# Mutations in a nanobody designed against a Streptomyces integrase

The target was an integrase from Streptomyces, possibly a single domain of it.

Target sequence: MDRHRIPDDLLAAQTAWYVTYERLVSVQHTGAAVHRRHLLALSRRIAAHPFWETPAGTPAARVELKEIGRRLAARDAAP

Starting nanobody, numbered sequentially along the chain: QWQLVESGGGLVQAGGSLRLSCTASGFTFSDHPMAWYRQTAGNEREWVAFIISPDVAVYAKSVKGRFTISRDNAKNTVYLQMNSLKPEDTAVYYCATDRELRSGRGITHWGQGTPVTVSS

All structures and binding effects described here were predicted by computation, and none was measured in a laboratory.

## 1. F50M

The CDR2 mutation F50M was predicted to weaken binding. Phe50 had rested against target residues Ala16, Leu42 and Arg45, whereas the methionine variant could not be placed reliably on the target. A flexible chain may fill this site less well than a flat ring. The starting nanobody remained the working design.

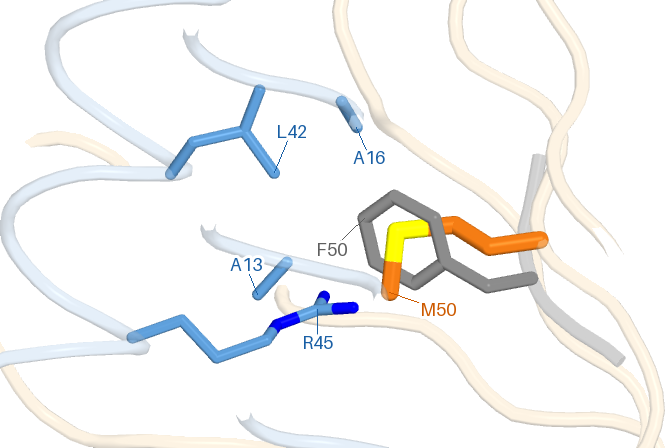
F50M, with the old side chain in gray, the new one in orange, and target residues Ala13, Ala16, Leu42 and Arg45 in blue. Here and below, any dashes link polar atoms that lie close in one sampled model; a bond that most other predictions lack is treated as absent in the text.

## 2. V58Y

V58Y, in CDR2, produced a large predicted gain. Val58 had contacted target Ala12 and Ala16; tyrosine kept these contacts and reached Thr15, probably covering more of the helix surface left open by these small residues. Elsewhere, binder Pro33 met target Leu42, Ile52 replaced Phe50 against target Ala16, and Asp55 lost its packing and backbone hydrogen bond with target Arg23. The mutation was carried forward.

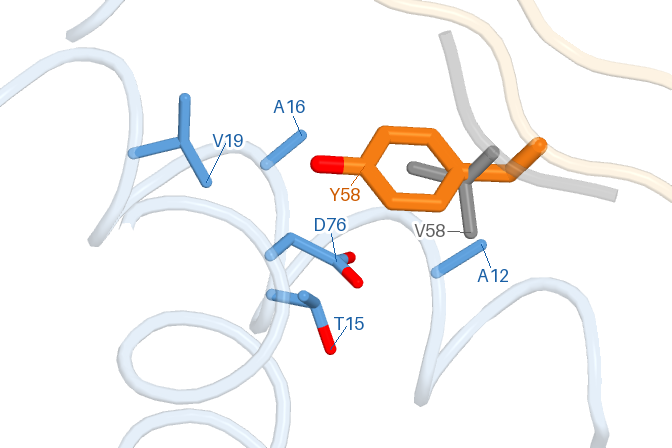
V58Y beside target Ala12, Thr15, Ala16 and Val19.

## 3. D31K and I52F

Combining D31K in CDR1 with I52F in CDR2 was predicted to be very harmful. Asp31 had formed a salt bridge with target Arg37, and Ile52 had lain against target Ala16, His38 and Leu42. The variant gave no dependable binding arrangement and was discarded. Repulsion between lysine and arginine or crowding by phenylalanine could have been responsible, but their effects were not separated.

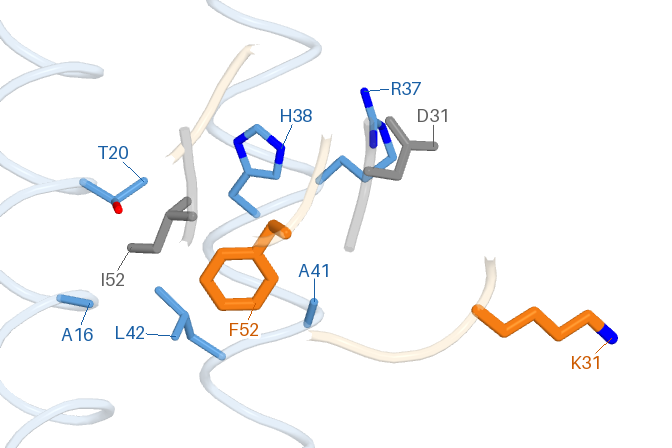
D31K and I52F with target Ala16, Arg37, His38 and Leu42.

## 4. D98W

With D98W in CDR3, the nanobody was predicted to bind more weakly. In the working design, Asp98 contacted target Ala41. Tryptophan lay against target Arg45 instead, and binder Ile52 lost contact with target Ala16. The bulky ring may have disturbed the neighboring fit, and the mutation was not kept.

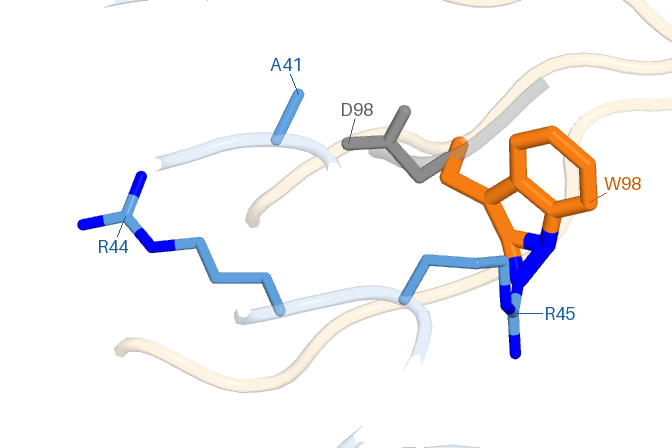
D98W near target Ala41, Arg44 and Arg45.

## 5. Y58L

Y58L, in CDR2, led to a predicted loss, so Tyr58 stayed. Leucine reached the same target residues, Ala12, Thr15 and Ala16, and the contacts alone therefore did not explain the result. A broad ring may cover this shallow surface better than a branched chain.

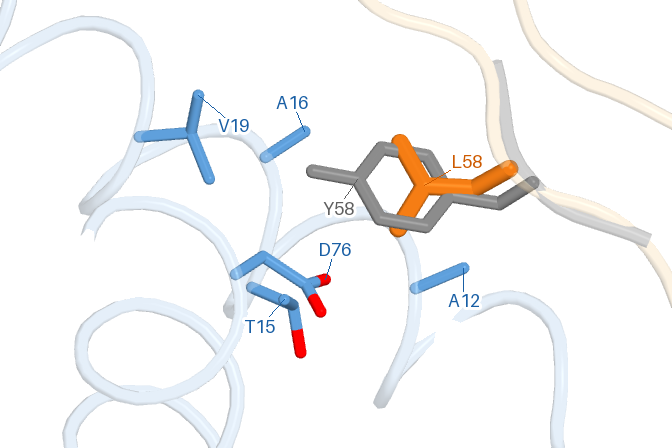
Y58L alongside target Ala12, Thr15 and Ala16.

## 6. A96E and D98F

Together, the CDR3 mutations A96E and D98F were predicted to strengthen binding. Ala96 had made no persistent contact, whereas Glu96 formed a salt bridge with target Arg45. Phe98 exchanged the aspartate's contact with target Ala41 for packing against Arg44, Arg45 and Ala48, and binder Pro33 gained a backbone hydrogen bond to Arg45.

Arginine offers both a charged tip and a long hydrocarbon stem, so an acid and a ring plausibly suited different parts of it. This trial could not divide the credit, and both mutations entered the working design.

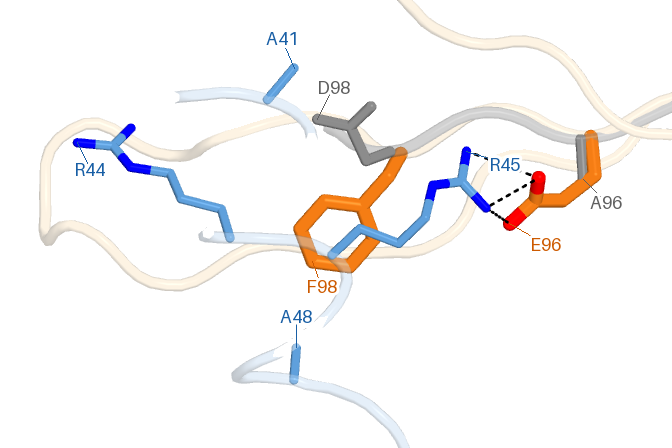
A96E and D98F with target Ala41, Arg44, Arg45 and Ala48.

## 7. V56Y and L101D

V56Y in CDR2, paired with L101D in CDR3, caused a large predicted loss. Val56 had only grazed target Val19 and Arg23. Tyrosine contacted Val19, Thr20 and Arg23 and hydrogen-bonded to the arginine, but binder Asp55 lost its salt bridge to that residue. Position 101 had no lasting target contact before or after. Tyrosine may have displaced a useful interaction, although an indirect effect of Asp101 could not be excluded. Neither was retained.

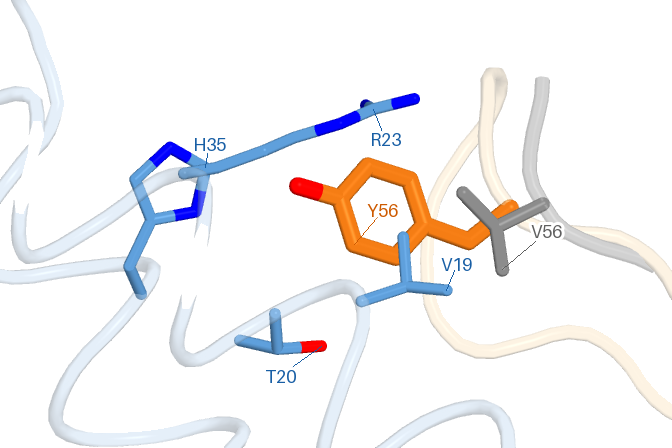
V56Y beside target Val19, Thr20 and Arg23.

## 8. E96W

E96W, in CDR3, was predicted to weaken binding greatly and was dropped. It removed the salt bridge to target Arg45, and the variant's position on the target became uncertain. Beyond lacking the negative charge, tryptophan was possibly too large for this site.

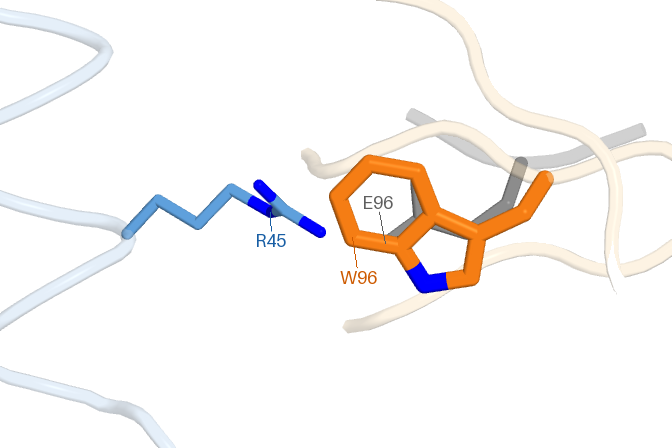
E96W next to target Arg45.

## 9. P33V

The CDR1 mutation P33V was predicted to be harmful. Pro33 had contacted target Ala41 and Leu42; valine contacted Leu42 and Arg45 and preserved the backbone hydrogen bond to Arg45. Binder Phe50 gained target Ala16 but lost Leu42 and Arg45. Proline, which was retained, may have held the loop in a shape that supported the packing around it.

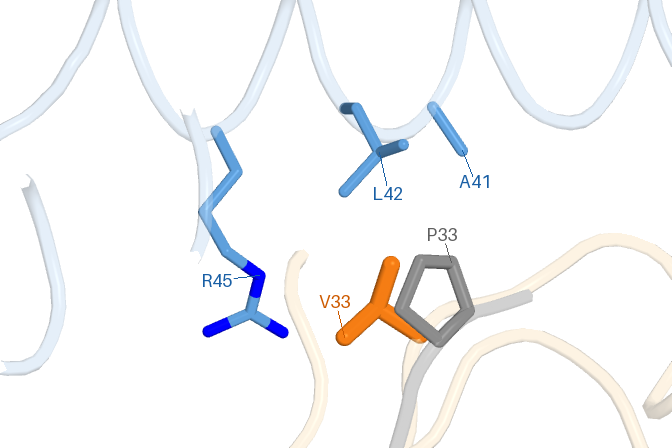
P33V with target Ala41, Leu42 and Arg45.

## 10. Y58F

Y58F, in CDR2, left predicted binding about the same. Phenylalanine covered target Ala12, Thr15 and Ala16 as tyrosine had. Taken with the loss for leucine, this suggested that the aromatic ring mattered and the hydroxyl added little. The working design kept Tyr58.

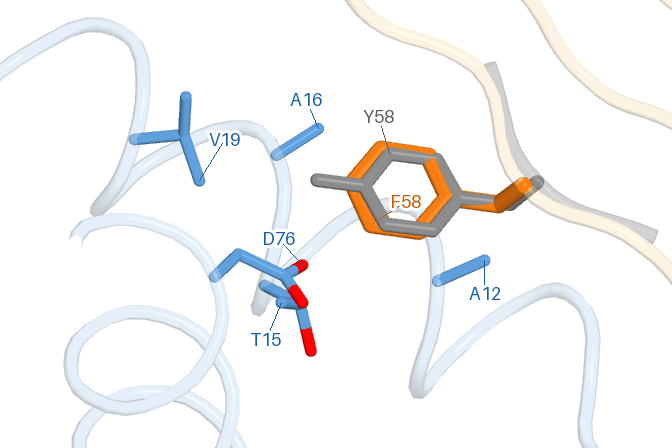
Y58F near target Ala12, Thr15 and Ala16.

## 11. I52W and D55K

A variant carrying I52W and D55K, both in CDR2, was predicted to bind far more weakly and was set aside. Trp52 kept the isoleucine's contact with target His38 but traded Leu42 for Ala41. Lys55 found no stable partner in place of the aspartate's salt bridge to target Arg23.

The nanobody also shifted, breaking the contacts of binder Ser30, Asp31 and Pro33 made by backbone hydrogen bonding to target His38 and packing against Arg37 and Leu42, respectively. Excess bulk at position 52, a positive charge near Arg23, or both could have driven the movement.

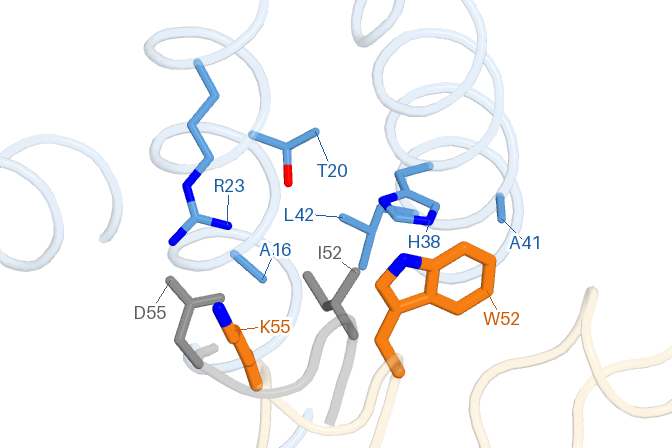
I52W and D55K among target Arg23, His38, Ala41 and Leu42.

## 12. S30Y and L101Y

S30Y in CDR1 and L101Y in CDR3 were jointly predicted to be harmless, but offered no gain and were not adopted. Tyr30 preserved the serine's backbone hydrogen bond to target His38 and added contact with Val34. Tyr101, like leucine, did not engage the target consistently. The added contact may have been too peripheral to matter.

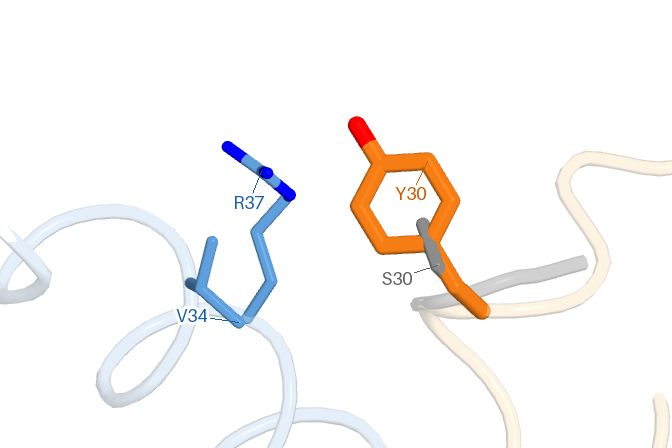
S30Y beside target Val34 and Arg37.

## 13. I52A and V56I

The CDR2 pair I52A and V56I made little difference to predicted binding. Ala52 gave up the isoleucine's packing against target His38 and Leu42 and only brushed Ala16. Ile56 settled against target Ala16, Val19 and Arg23, where valine had made only light contact. Binder Pro33 also lost target Ala41. Better packing at position 56 may have offset the losses, or each mutation may have had little effect. The working design was unchanged.

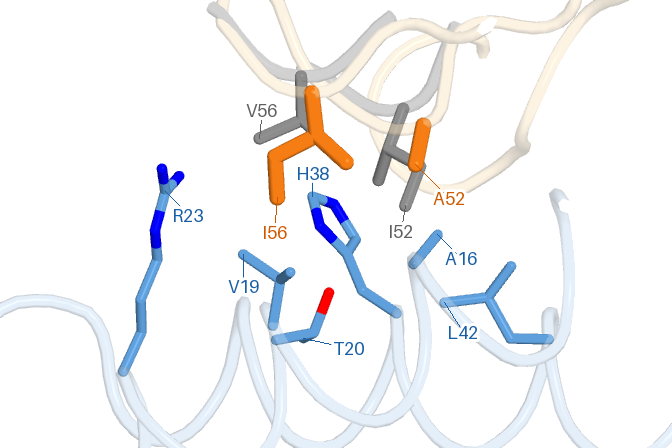
I52A and V56I with target Ala16, Val19, Arg23, His38 and Leu42.

## 14. G104I

G104I, in CDR3, was predicted to be neutral and was not carried forward. Gly104 had been in marginal contact with target Arg44, and isoleucine formed no lasting interaction. The added hydrophobic side chain apparently had no target surface to cover.

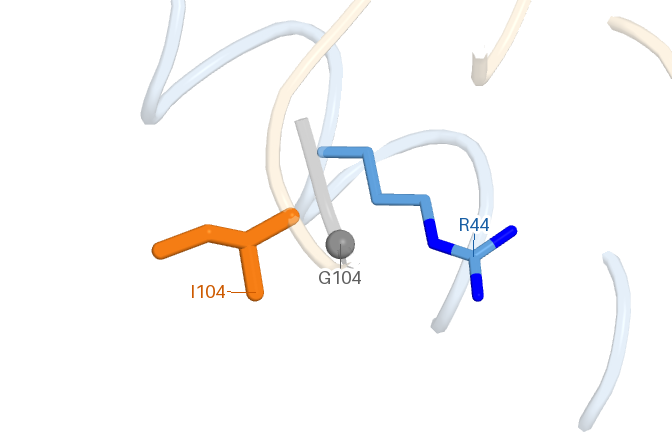
G104I near target Arg44.

## 15. V56L

With V56L in CDR2, the nanobody was predicted to bind more tightly. Valine's glancing contacts with target Val19 and Arg23 gave way to firmer packing of leucine against Val19. Its longer reach and different branching probably suited this hydrophobic spot. Leu56 joined the working design.

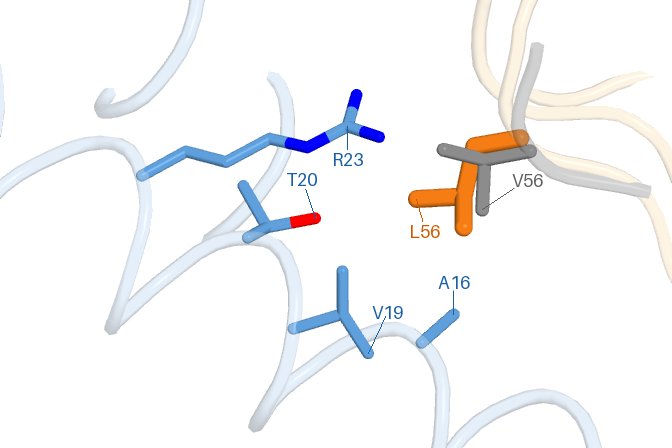
V56L alongside target Ala16, Val19, Thr20 and Arg23.

## 16. E96Q and T97W

Introducing E96Q and T97W into CDR3 resulted in a predicted loss. Gln96 replaced the salt bridge to target Arg45 with a hydrogen bond, and Trp97 lost the threonine's faint contact with that residue. Binder Ser30 also lost its backbone hydrogen bond to target His38, while Pro33 and Phe50 lost packing against target Leu42 and Ala12, respectively. Either the missing charge or a rearrangement around tryptophan could have contributed, and both mutations were dropped.

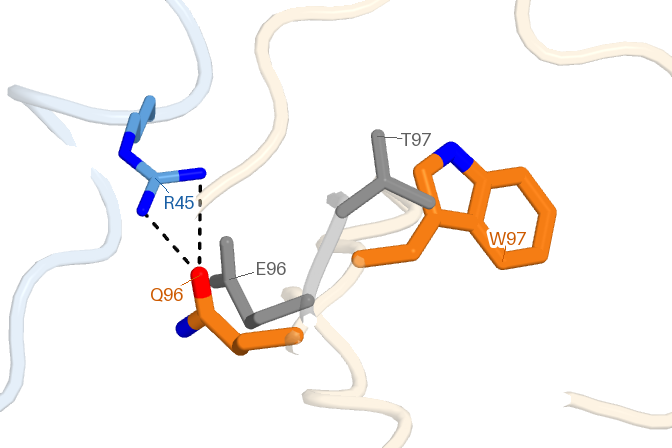
E96Q and T97W with target Arg45.

## 17. E96A

E96A, which restored the original CDR3 alanine, was predicted to weaken binding. The salt bridge to target Arg45 disappeared, and alanine supplied nothing in its place. Because Phe98 was still present, this trial isolated a contribution from Glu96, most likely through charge pairing. The glutamate was kept.

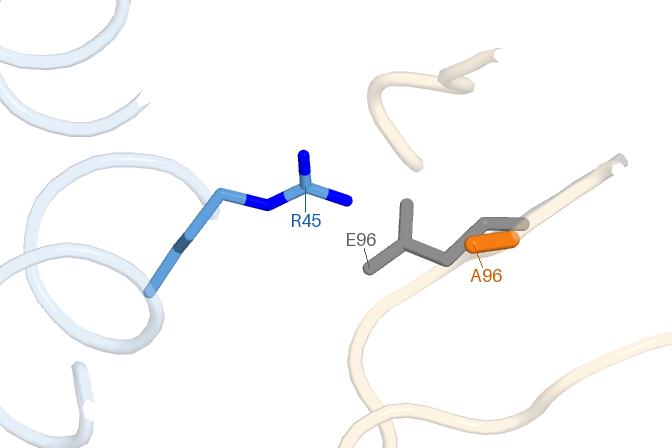
E96A beside target Arg45.

## 18. D55S

The CDR2 mutation D55S was predicted to be harmless, with no clear gain. Serine replaced the salt bridge to target Arg23 with side-chain and backbone hydrogen bonds, suggesting that a neutral polar partner could serve about as well here. Asp55 remained in the working design.

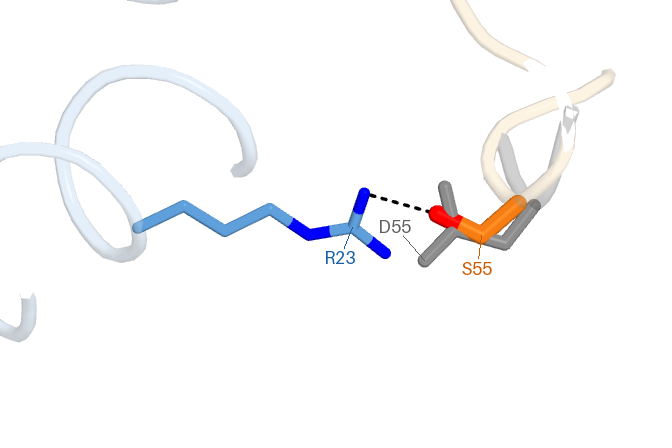
D55S next to target Arg23.

## 19. D31N

D31N, in CDR1, left predicted binding essentially unchanged and was not adopted. Asparagine still lay against target Arg37 but lacked the aspartate's salt bridge. That bridge therefore appeared dispensable, and its removal alone was unlikely to explain the large loss with D31K and I52F.

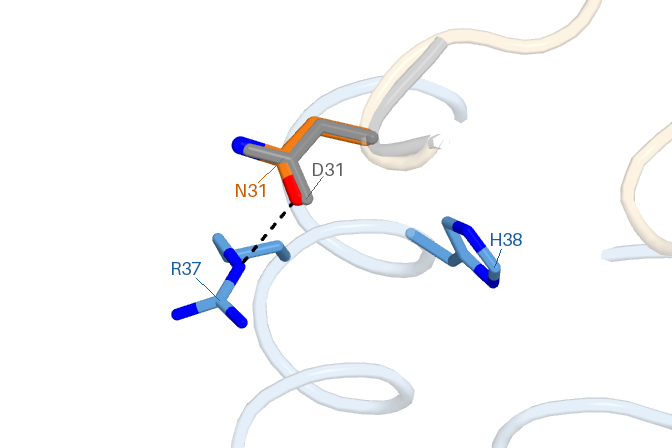
D31N with target Arg37 and His38.

## The final design

The best design carried V56L, V58Y, A96E and D98F. It was predicted to bind much more tightly than the starting nanobody, and its interface was modelled with confidence.

Final sequence: QWQLVESGGGLVQAGGSLRLSCTASGFTFSDHPMAWYRQTAGNEREWVAFIISPDLAYYAKSVKGRFTISRDNAKNTVYLQMNSLKPEDTAVYYCETFRELRSGRGITHWGQGTPVTVSS

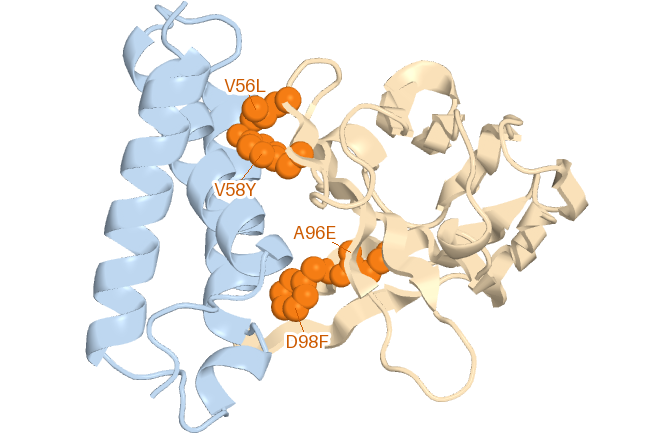
The final complex, with the target in pale blue, the binder in pale orange and the side chains changed by V56L, V58Y, A96E and D98F as orange spheres.

## What the target wants from a binder

The predictions favored hydrophobic coverage of the target helix bearing Ala12, Thr15, Ala16 and Val19. Binder position 58 did best with an aromatic ring, either tyrosine or phenylalanine, and position 56 with leucine. Binder Phe50 and Pro33, both against target Leu42, were worth preserving. Framework residues Tyr37 and Trp47 contacted the target around Asp9 but were never varied.

At target Arg45, the predictions favored a negative charge from binder Glu96. Phe98 accompanied it, lying across target Arg44, Arg45 and Ala48, although its own contribution was not isolated. Binder Glu100 paired with target Arg44 but went untested. Charge seemed less important at binder positions 31 and 55, which tolerated asparagine and serine, respectively.

The predictions argued against removing the acid at binder position 96 or placing tryptophan at 96 or 98. They also disfavored lysine facing target Arg23 or Arg37, large aromatic residues at binder positions 52, 56 and 97, and aspartate at 101, though these warnings came only from paired mutations. Overall, they favored side chains that added contact while leaving the surrounding fit largely intact.